# Shaping a minibinder for a winged helix-turn-helix regulator

The target is a winged helix-turn-helix transcriptional regulator from *Belliella kenyensis*.

Target sequence: MKSNHGHFKIQSNWISYNDTQKKILQHLFYHNQATISELVEVTGINDKTVRLYLNQFIDNEKVIDRLSDKQRDKNAKYAFKKL

Starting binder: EEEEEEEEEEEFLEEFPDLPPEFRRRVRQLLRRIRRIIREFRRLPNPPSEEELRAIYNRQLIIIALYATSEAGLDRAEERVDELERELERRRRQ

In silico complex, binder last:
């Protein structure tokens, strides 16, 4: 038995998220989806920073989806990936 | 191997120092269940990549972290694990 290699080493990124990142994730989880404007209102953080965190969640962490077919859609909604 | 999983569970639970013992037990059970489901995904004929499996695991841990503070929240977190298990079963039948 290769016990050390059989352990699935998954580390939760939750510990490393700052308060704003946690607020974004909390809002998306409780409300199922949100627009940039809604996340700006909830966090009090500017549009650019909210977009940066969302892109990190989408591209790096792969925990959030952007729900829009349009490249520039200020009403695009964001939500946790279902799978 | 069991000690490493227990250490990971305790590290995660340190983020919630005020969690009642019953809720801590439920969280441990959910973490173990998620790990079992991930191992079963790996055994599929066409398994998800390791990167995909890590993302799935991380999402479930984030969900537990968000919900760990109430019984209703833990029920919702368990619902998300139920959904994951249903996806596993669907893929087994293909």
């Amino acid at each position: 038995m290769k016990s050390n290699h059989g352990h699935f080493k998954i580390q939760s990124n939750w510990i490393s998220y700052n308060d704003t990142q946690k607020k974004i994730l909390q809002h998306l989880f409780y409300h199922n989806q949100a627009t940039i404007s809604e996340l700006v209102e909830v966090t009090g953080i500017n549009d650019k920073t909210v977009r940066l965190y969302l892109n990190q969640f989408i591209d790096n962490e792969k925990v959030i989806d952007r729900l829009s077919d349009k490249q520039r859609d200020k009403n695009a909604k964001y939500a946790f990936k279902k799978l | 191997e069991e000690e490493e999983e227990e250490e990971e569970e305790e590290e995660f639970l340190e983020e919630f120092p005020d969690l009642p013992p019953e809720f801590r037990r439920r969280v441990r059970q959910l973490l173990r269940r998620i790990r079992r489901i991930i191992r079963e995904f790996r055994r599929l004929p066409n398994p998800p990549s390791e990167e995909e499996l890590r993302a799935i695991y991380n999402r479930q841990l984030i969900i537990i972290a968000l919900y760990a503070t109430s019984e209703a929240g833990l029920d919702r977190a368990e619902e998300r694990v139920d959904e994951l298990e249903r996806e596993l079963e669907r893929r087994r039948r293909q």

All structures and binding outcomes here are computed predictions, not laboratory measurements.

## The binder's helical surfaces

The first candidate carries E5S in binder helix 1 and R80F in helix 4. Neither original residue has known partners, because the starting design cannot be placed reliably on the target. Predicted affinity is about the same and the placement stays uncertain, so the starting design remains the current lead.

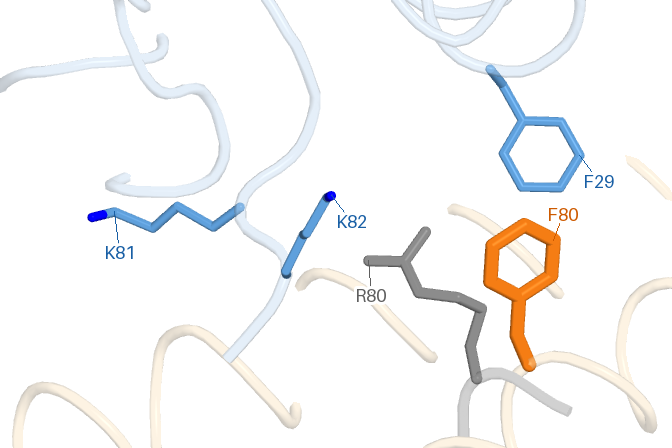
R80F near target Phe29, Lys81 and Lys82, with the old side chain gray, the new one orange and target residues blue. Here and below, any dashes link polar atoms that lie close in one sampled model; a bond that most other predictions lack is treated as absent in the text.

Next come E15N in helix 1 and I38R in helix 2, again with no established contacts. The pair scores below the lead and is dropped, leaving no dependable structure to explain why.

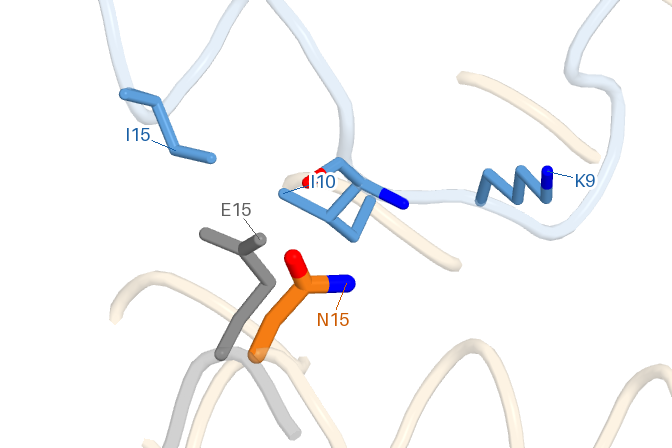
E15N near target Lys9, Ile10 and Ile15, with the old binder overlaid on the new pose.

E15Q revisits position 15, while Y57F removes a hydroxyl from helix 3. Predicted affinity is higher, and this becomes the current lead. The binder now settles into place, with Gln15 against target Ile15 and Phe57 against target Phe8 and Ile10. A plain ring plausibly suits those greasy neighbors, since burying an unpaired hydroxyl is costly, though either mutation could contribute.

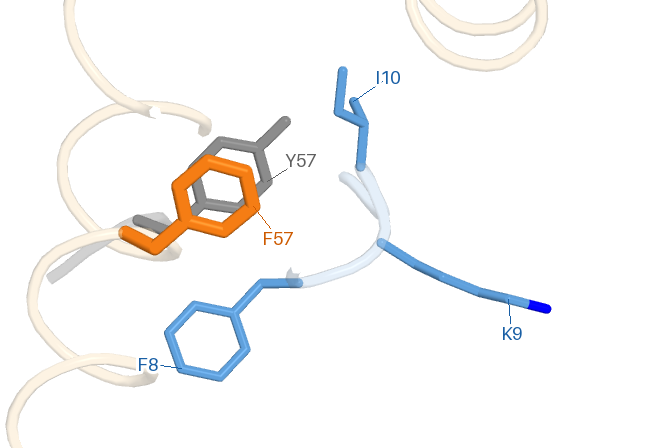
Y57F beside target Phe8, Lys9 and Ile10.

## Along the target's N-terminal loop

I38Q and R42Y alter helix 2, where Ile38 rests on target Phe8 and Arg42 hydrogen-bonds to the backbone of target Gly6. The candidate scores below the lead and has no clear binding position. Losing either the nonpolar contact or the hydrogen bond could be responsible.

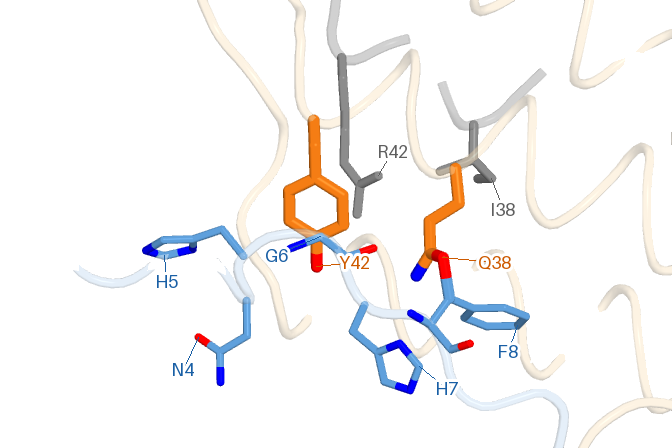
R42Y and I38Q along target residues Asn4 to Phe8.

E8Q neutralizes a binder glutamate lying against target Lys9 and Ile10, and F57Y restores the hydroxyl beside target Phe8 and Ile10. Predicted affinity is lower, and the docking becomes uncertain again. This fits a preference for phenylalanine at 57, although removing a negative charge beside a lysine may also hurt.

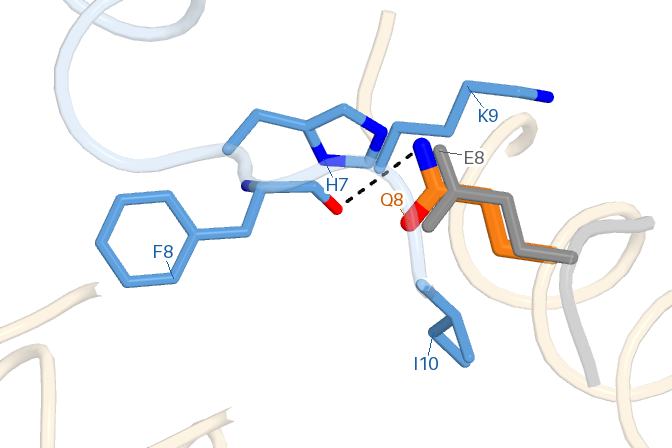
E8Q with target His7, Phe8, Lys9 and Ile10.

Binder Leu53 leans on target Phe8, while binder Ala77 only grazes target Phe29. With L53K and A77Y, the design scores below the lead. Its new contacts are unresolved, but a charged lysine may be a poor substitute for leucine against an aromatic ring.

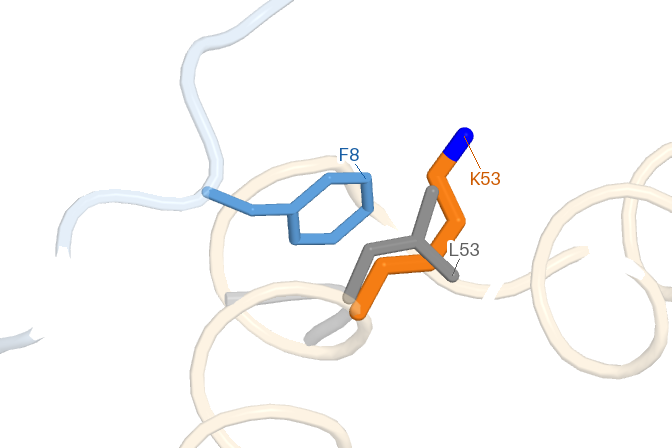
L53K next to target Phe8.

E50F and R54Q change helix 3, where Glu50 brushes target His5 and Phe8, and Arg54 lies against that same phenylalanine. Predicted affinity is essentially unchanged, so neither is kept. Binder Phe50 meets both rings more fully, and Gln54 adds a hydrogen bond to the backbone of target Lys9. However, binder Leu31 and Arg35 lose touch with target Ile10, perhaps cancelling the gains.

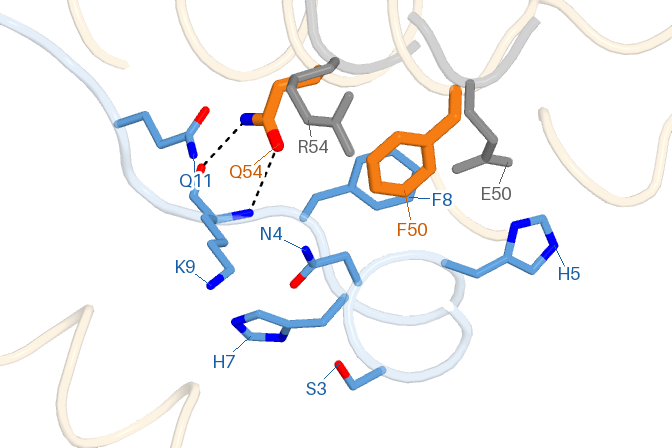
E50F and R54Q near target His5, Phe8, Lys9 and Gln11.

## The target's helices and neighboring loops

L66R replaces a binder leucine that touches target Leu25, and G73N enlarges a glycine that skims target Phe29 and Tyr30. The result scores below the lead, with no settled placement. Putting a charge against a nonpolar patch is one likely cost.

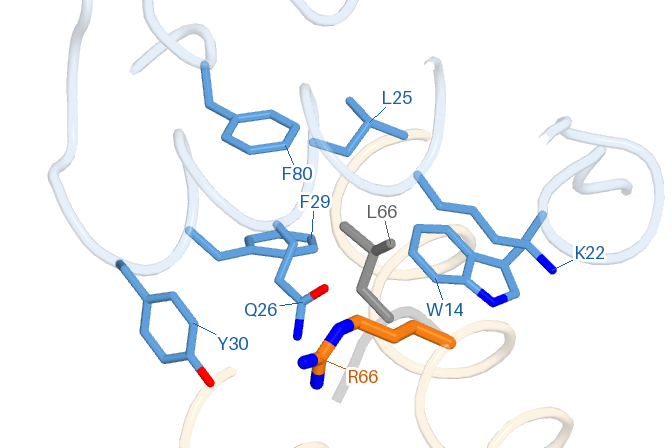
L66R among target Trp14, Lys22, Leu25 and Phe29.

Another candidate pairs E8L, at the contact with target Lys9 and Ile10, with I62V, which shortens a side chain just reaching target Tyr17, Leu25 and Val63. Predicted affinity is lower and the complex is poorly defined. Leucine cannot offer glutamate's polar interactions, and valine may fall short of its neighbors.

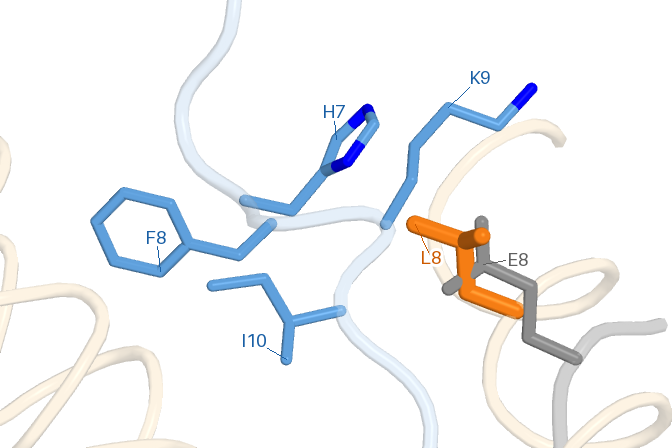
E8L alongside target residues His7 to Ile10.

F12Y and A65L both add bulk, where binder Phe12 meets target Ile10 and Ser12 and binder Ala65 sits against target Trp14. This combination scores below the lead and docks unreliably. The hydroxyl may be awkward to bury, or the leucine may crowd the tryptophan.

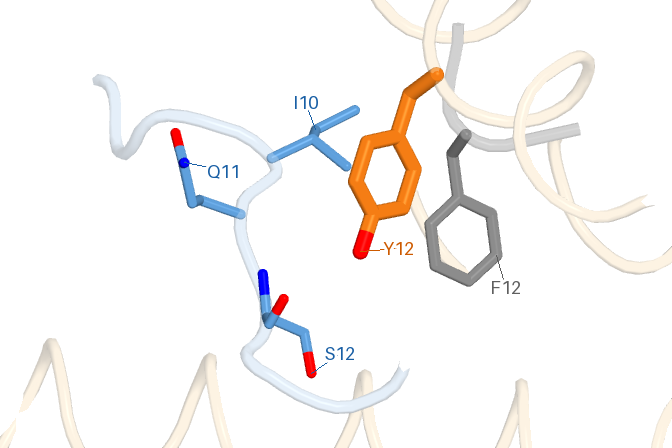
F12Y beside target Ile10, Gln11 and Ser12.

R54K, A55S and L66F all fall in helix 3. Arg54 contacts target Phe8, Ala55 has no consistent partner, and Leu66 contacts target Leu25. Predicted affinity is lower for the trio, and without a trustworthy structure the loss cannot be assigned to any one mutation.

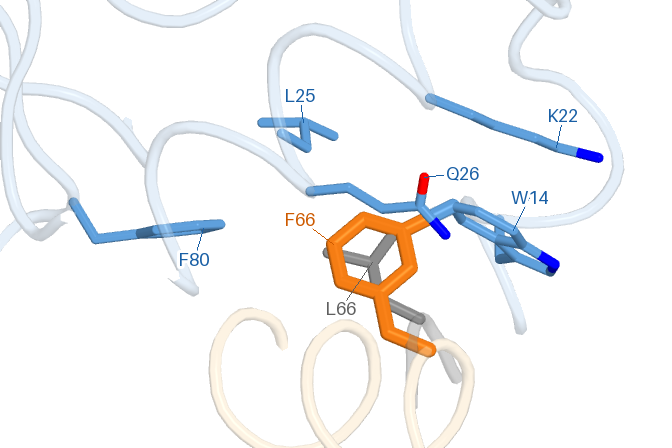
L66F near target Trp14, Lys22, Leu25 and Gln26.

In helix 4, G73L adds a side chain at the fringe of target Phe29 and Tyr30, while E87R reverses a charge resting on target Leu83. The candidate scores below the lead, its position unresolved. Crowding or altered electrostatics might be the cause.

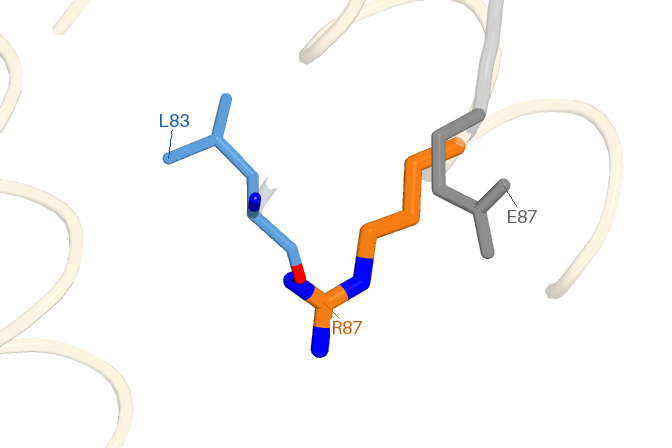
E87R next to target Leu83.

I62V returns alongside L66T, trimming two binder residues that share target Leu25 as a neighbor. Predicted affinity is lower, and no clear arrangement emerges. Both candidates containing Val62 have lost ground, which hints that nonpolar reach matters here, but neither isolates that mutation.

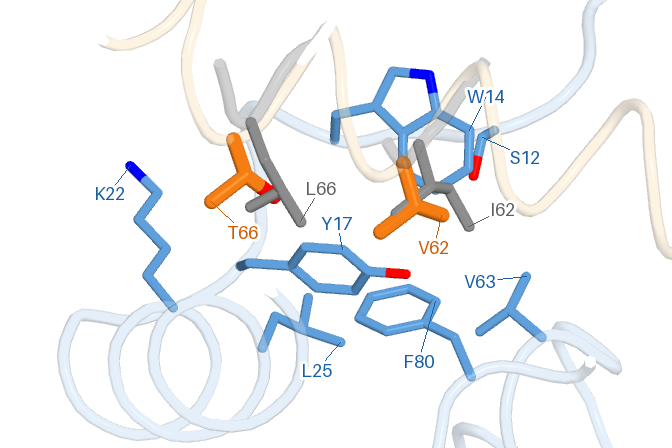
I62V and L66T among target Trp14, Tyr17, Leu25 and Val63.

## Around target Val63 and the C-terminus

A55S is now paired with R59I. Binder Ala55 lacks a regular contact, whereas Arg59 hydrogen-bonds to the backbones of target Lys62 and Leu83 and lies against target Val63 and Lys81. Predicted affinity is far higher, and both mutations enter the current lead.

Binder Ser55 takes over the hydrogen bond to target Lys62 and touches Lys81, while binder Ile59 nestles against target Val63, Phe80 and Lys81. Elsewhere, binder Phe41 and Pro48 reach target Leu83 and binder Glu8 bonds to the backbone of target Ile10, although some other contacts disappear. The likely benefit is a division of labor: a small hydroxyl satisfies the backbone while a branched hydrocarbon covers the nonpolar patch.

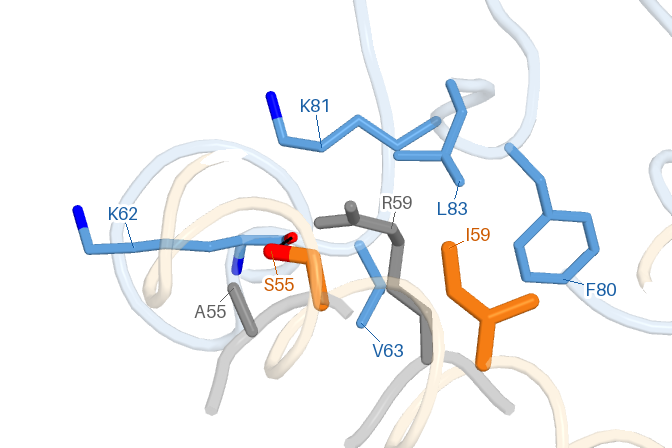
R59I and A55S with target Lys62, Val63, Phe80, Lys81 and Leu83.

## From target His5 to Gln26

E8T, R35L and R42H alter three binder residues that hydrogen-bond to the target's backbone: Glu8 at Ile10, Arg35 at Phe8, and Arg42 at His5 and Gly6. Glu8 also bonds to target His7. The candidate scores about level with the lead and is set aside. Thr8 still touches target Ile10, Leu35 has no lasting partner, and His42 keeps the bond to target His5. The lost bonds may be dispensable, or offset by binder Phe16 meeting target Trp14.

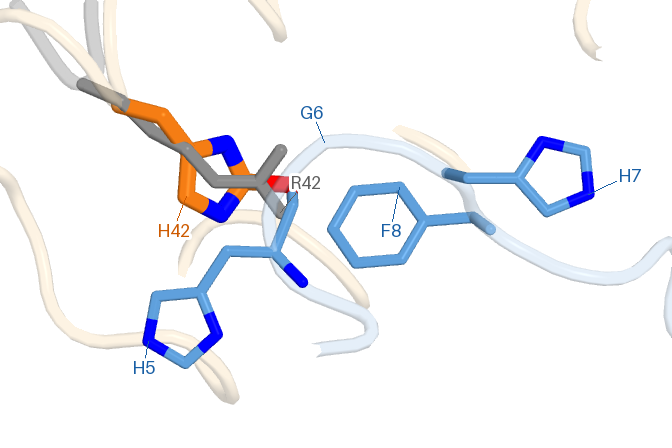
R42H beside target His5, Gly6, His7 and Phe8.

E50D, L61I and L66F modify helix 3. Glu50 lightly touches target His5 and Phe8, Leu61 contacts target Ile10 and Trp14, and Leu66 now lies against target Lys22, Leu25 and Gln26. This candidate scores above the lead and replaces it.

Asp50 stays peripheral, Ile61 retains target Ile10, and Phe66 meets target Trp14, Tyr17 and Lys22. Binder Phe16 also joins target Trp14, and binder Glu5 reaches target His7. Aromatic clustering may explain the gain, but L66F also appears in an earlier losing trio, so any benefit seems to depend on its companions.

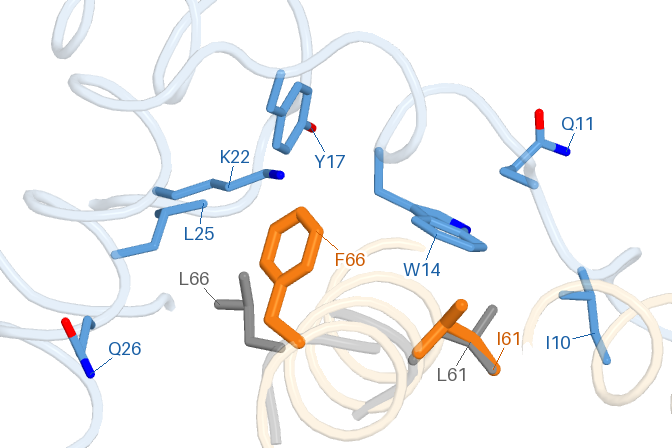
L66F and L61I near target Ile10, Trp14, Tyr17 and Lys22.

## The whole interface

The best design carries E15Q, E50D, A55S, Y57F, R59I, L61I and L66F. Its predicted affinity is far higher than the starting design's, and its interface is modeled with confidence.

Final binder: EEEEEEEEEEEFLEQFPDLPPEFRRRVRQLLRRIRRIIREFRRLPNPPSDEELRSIFNIQIIIIAFYATSEAGLDRAEERVDELERELERRRRQ

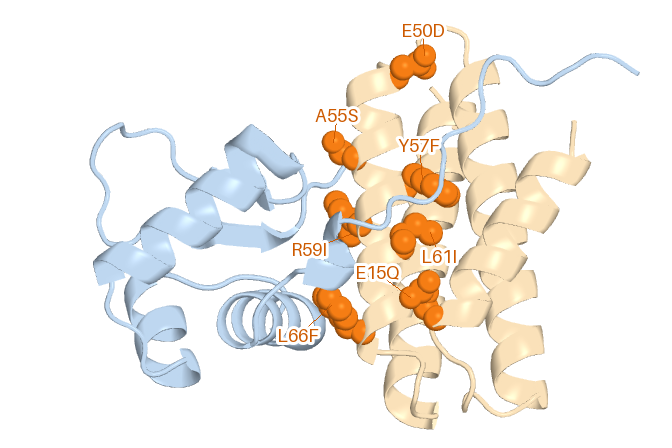
The final complex, with the target pale blue, the binder pale orange and side chains that differ from the start as orange spheres.

The predictions favor nonpolar coverage of three target patches, largely by binder helix 3, though no mutation is tested alone. Target Phe8 and Ile10 suit phenylalanine at binder position 57, supported by Phe12, Ile38, Leu53 and Ile61. Target Trp14 and Tyr17 suit binder Ile62, a small Ala65 and, in this setting, an aromatic Phe66. Target Val63 and Phe80 suit a branched hydrophobe at binder position 59, paired with a serine at 55 that bonds to the nearby backbone.

Binder positions 8, 35, 42, 50 and 54 tolerate some substitutions, but additional contacts do not guarantee higher predicted affinity. The changes to avoid are those seen in the lower-scoring candidates: charged or polar groups at binder positions 38, 53 and 66, ring hydroxyls at 12 and 57, a shorter side chain at 62, and extra bulk at 65 or 73.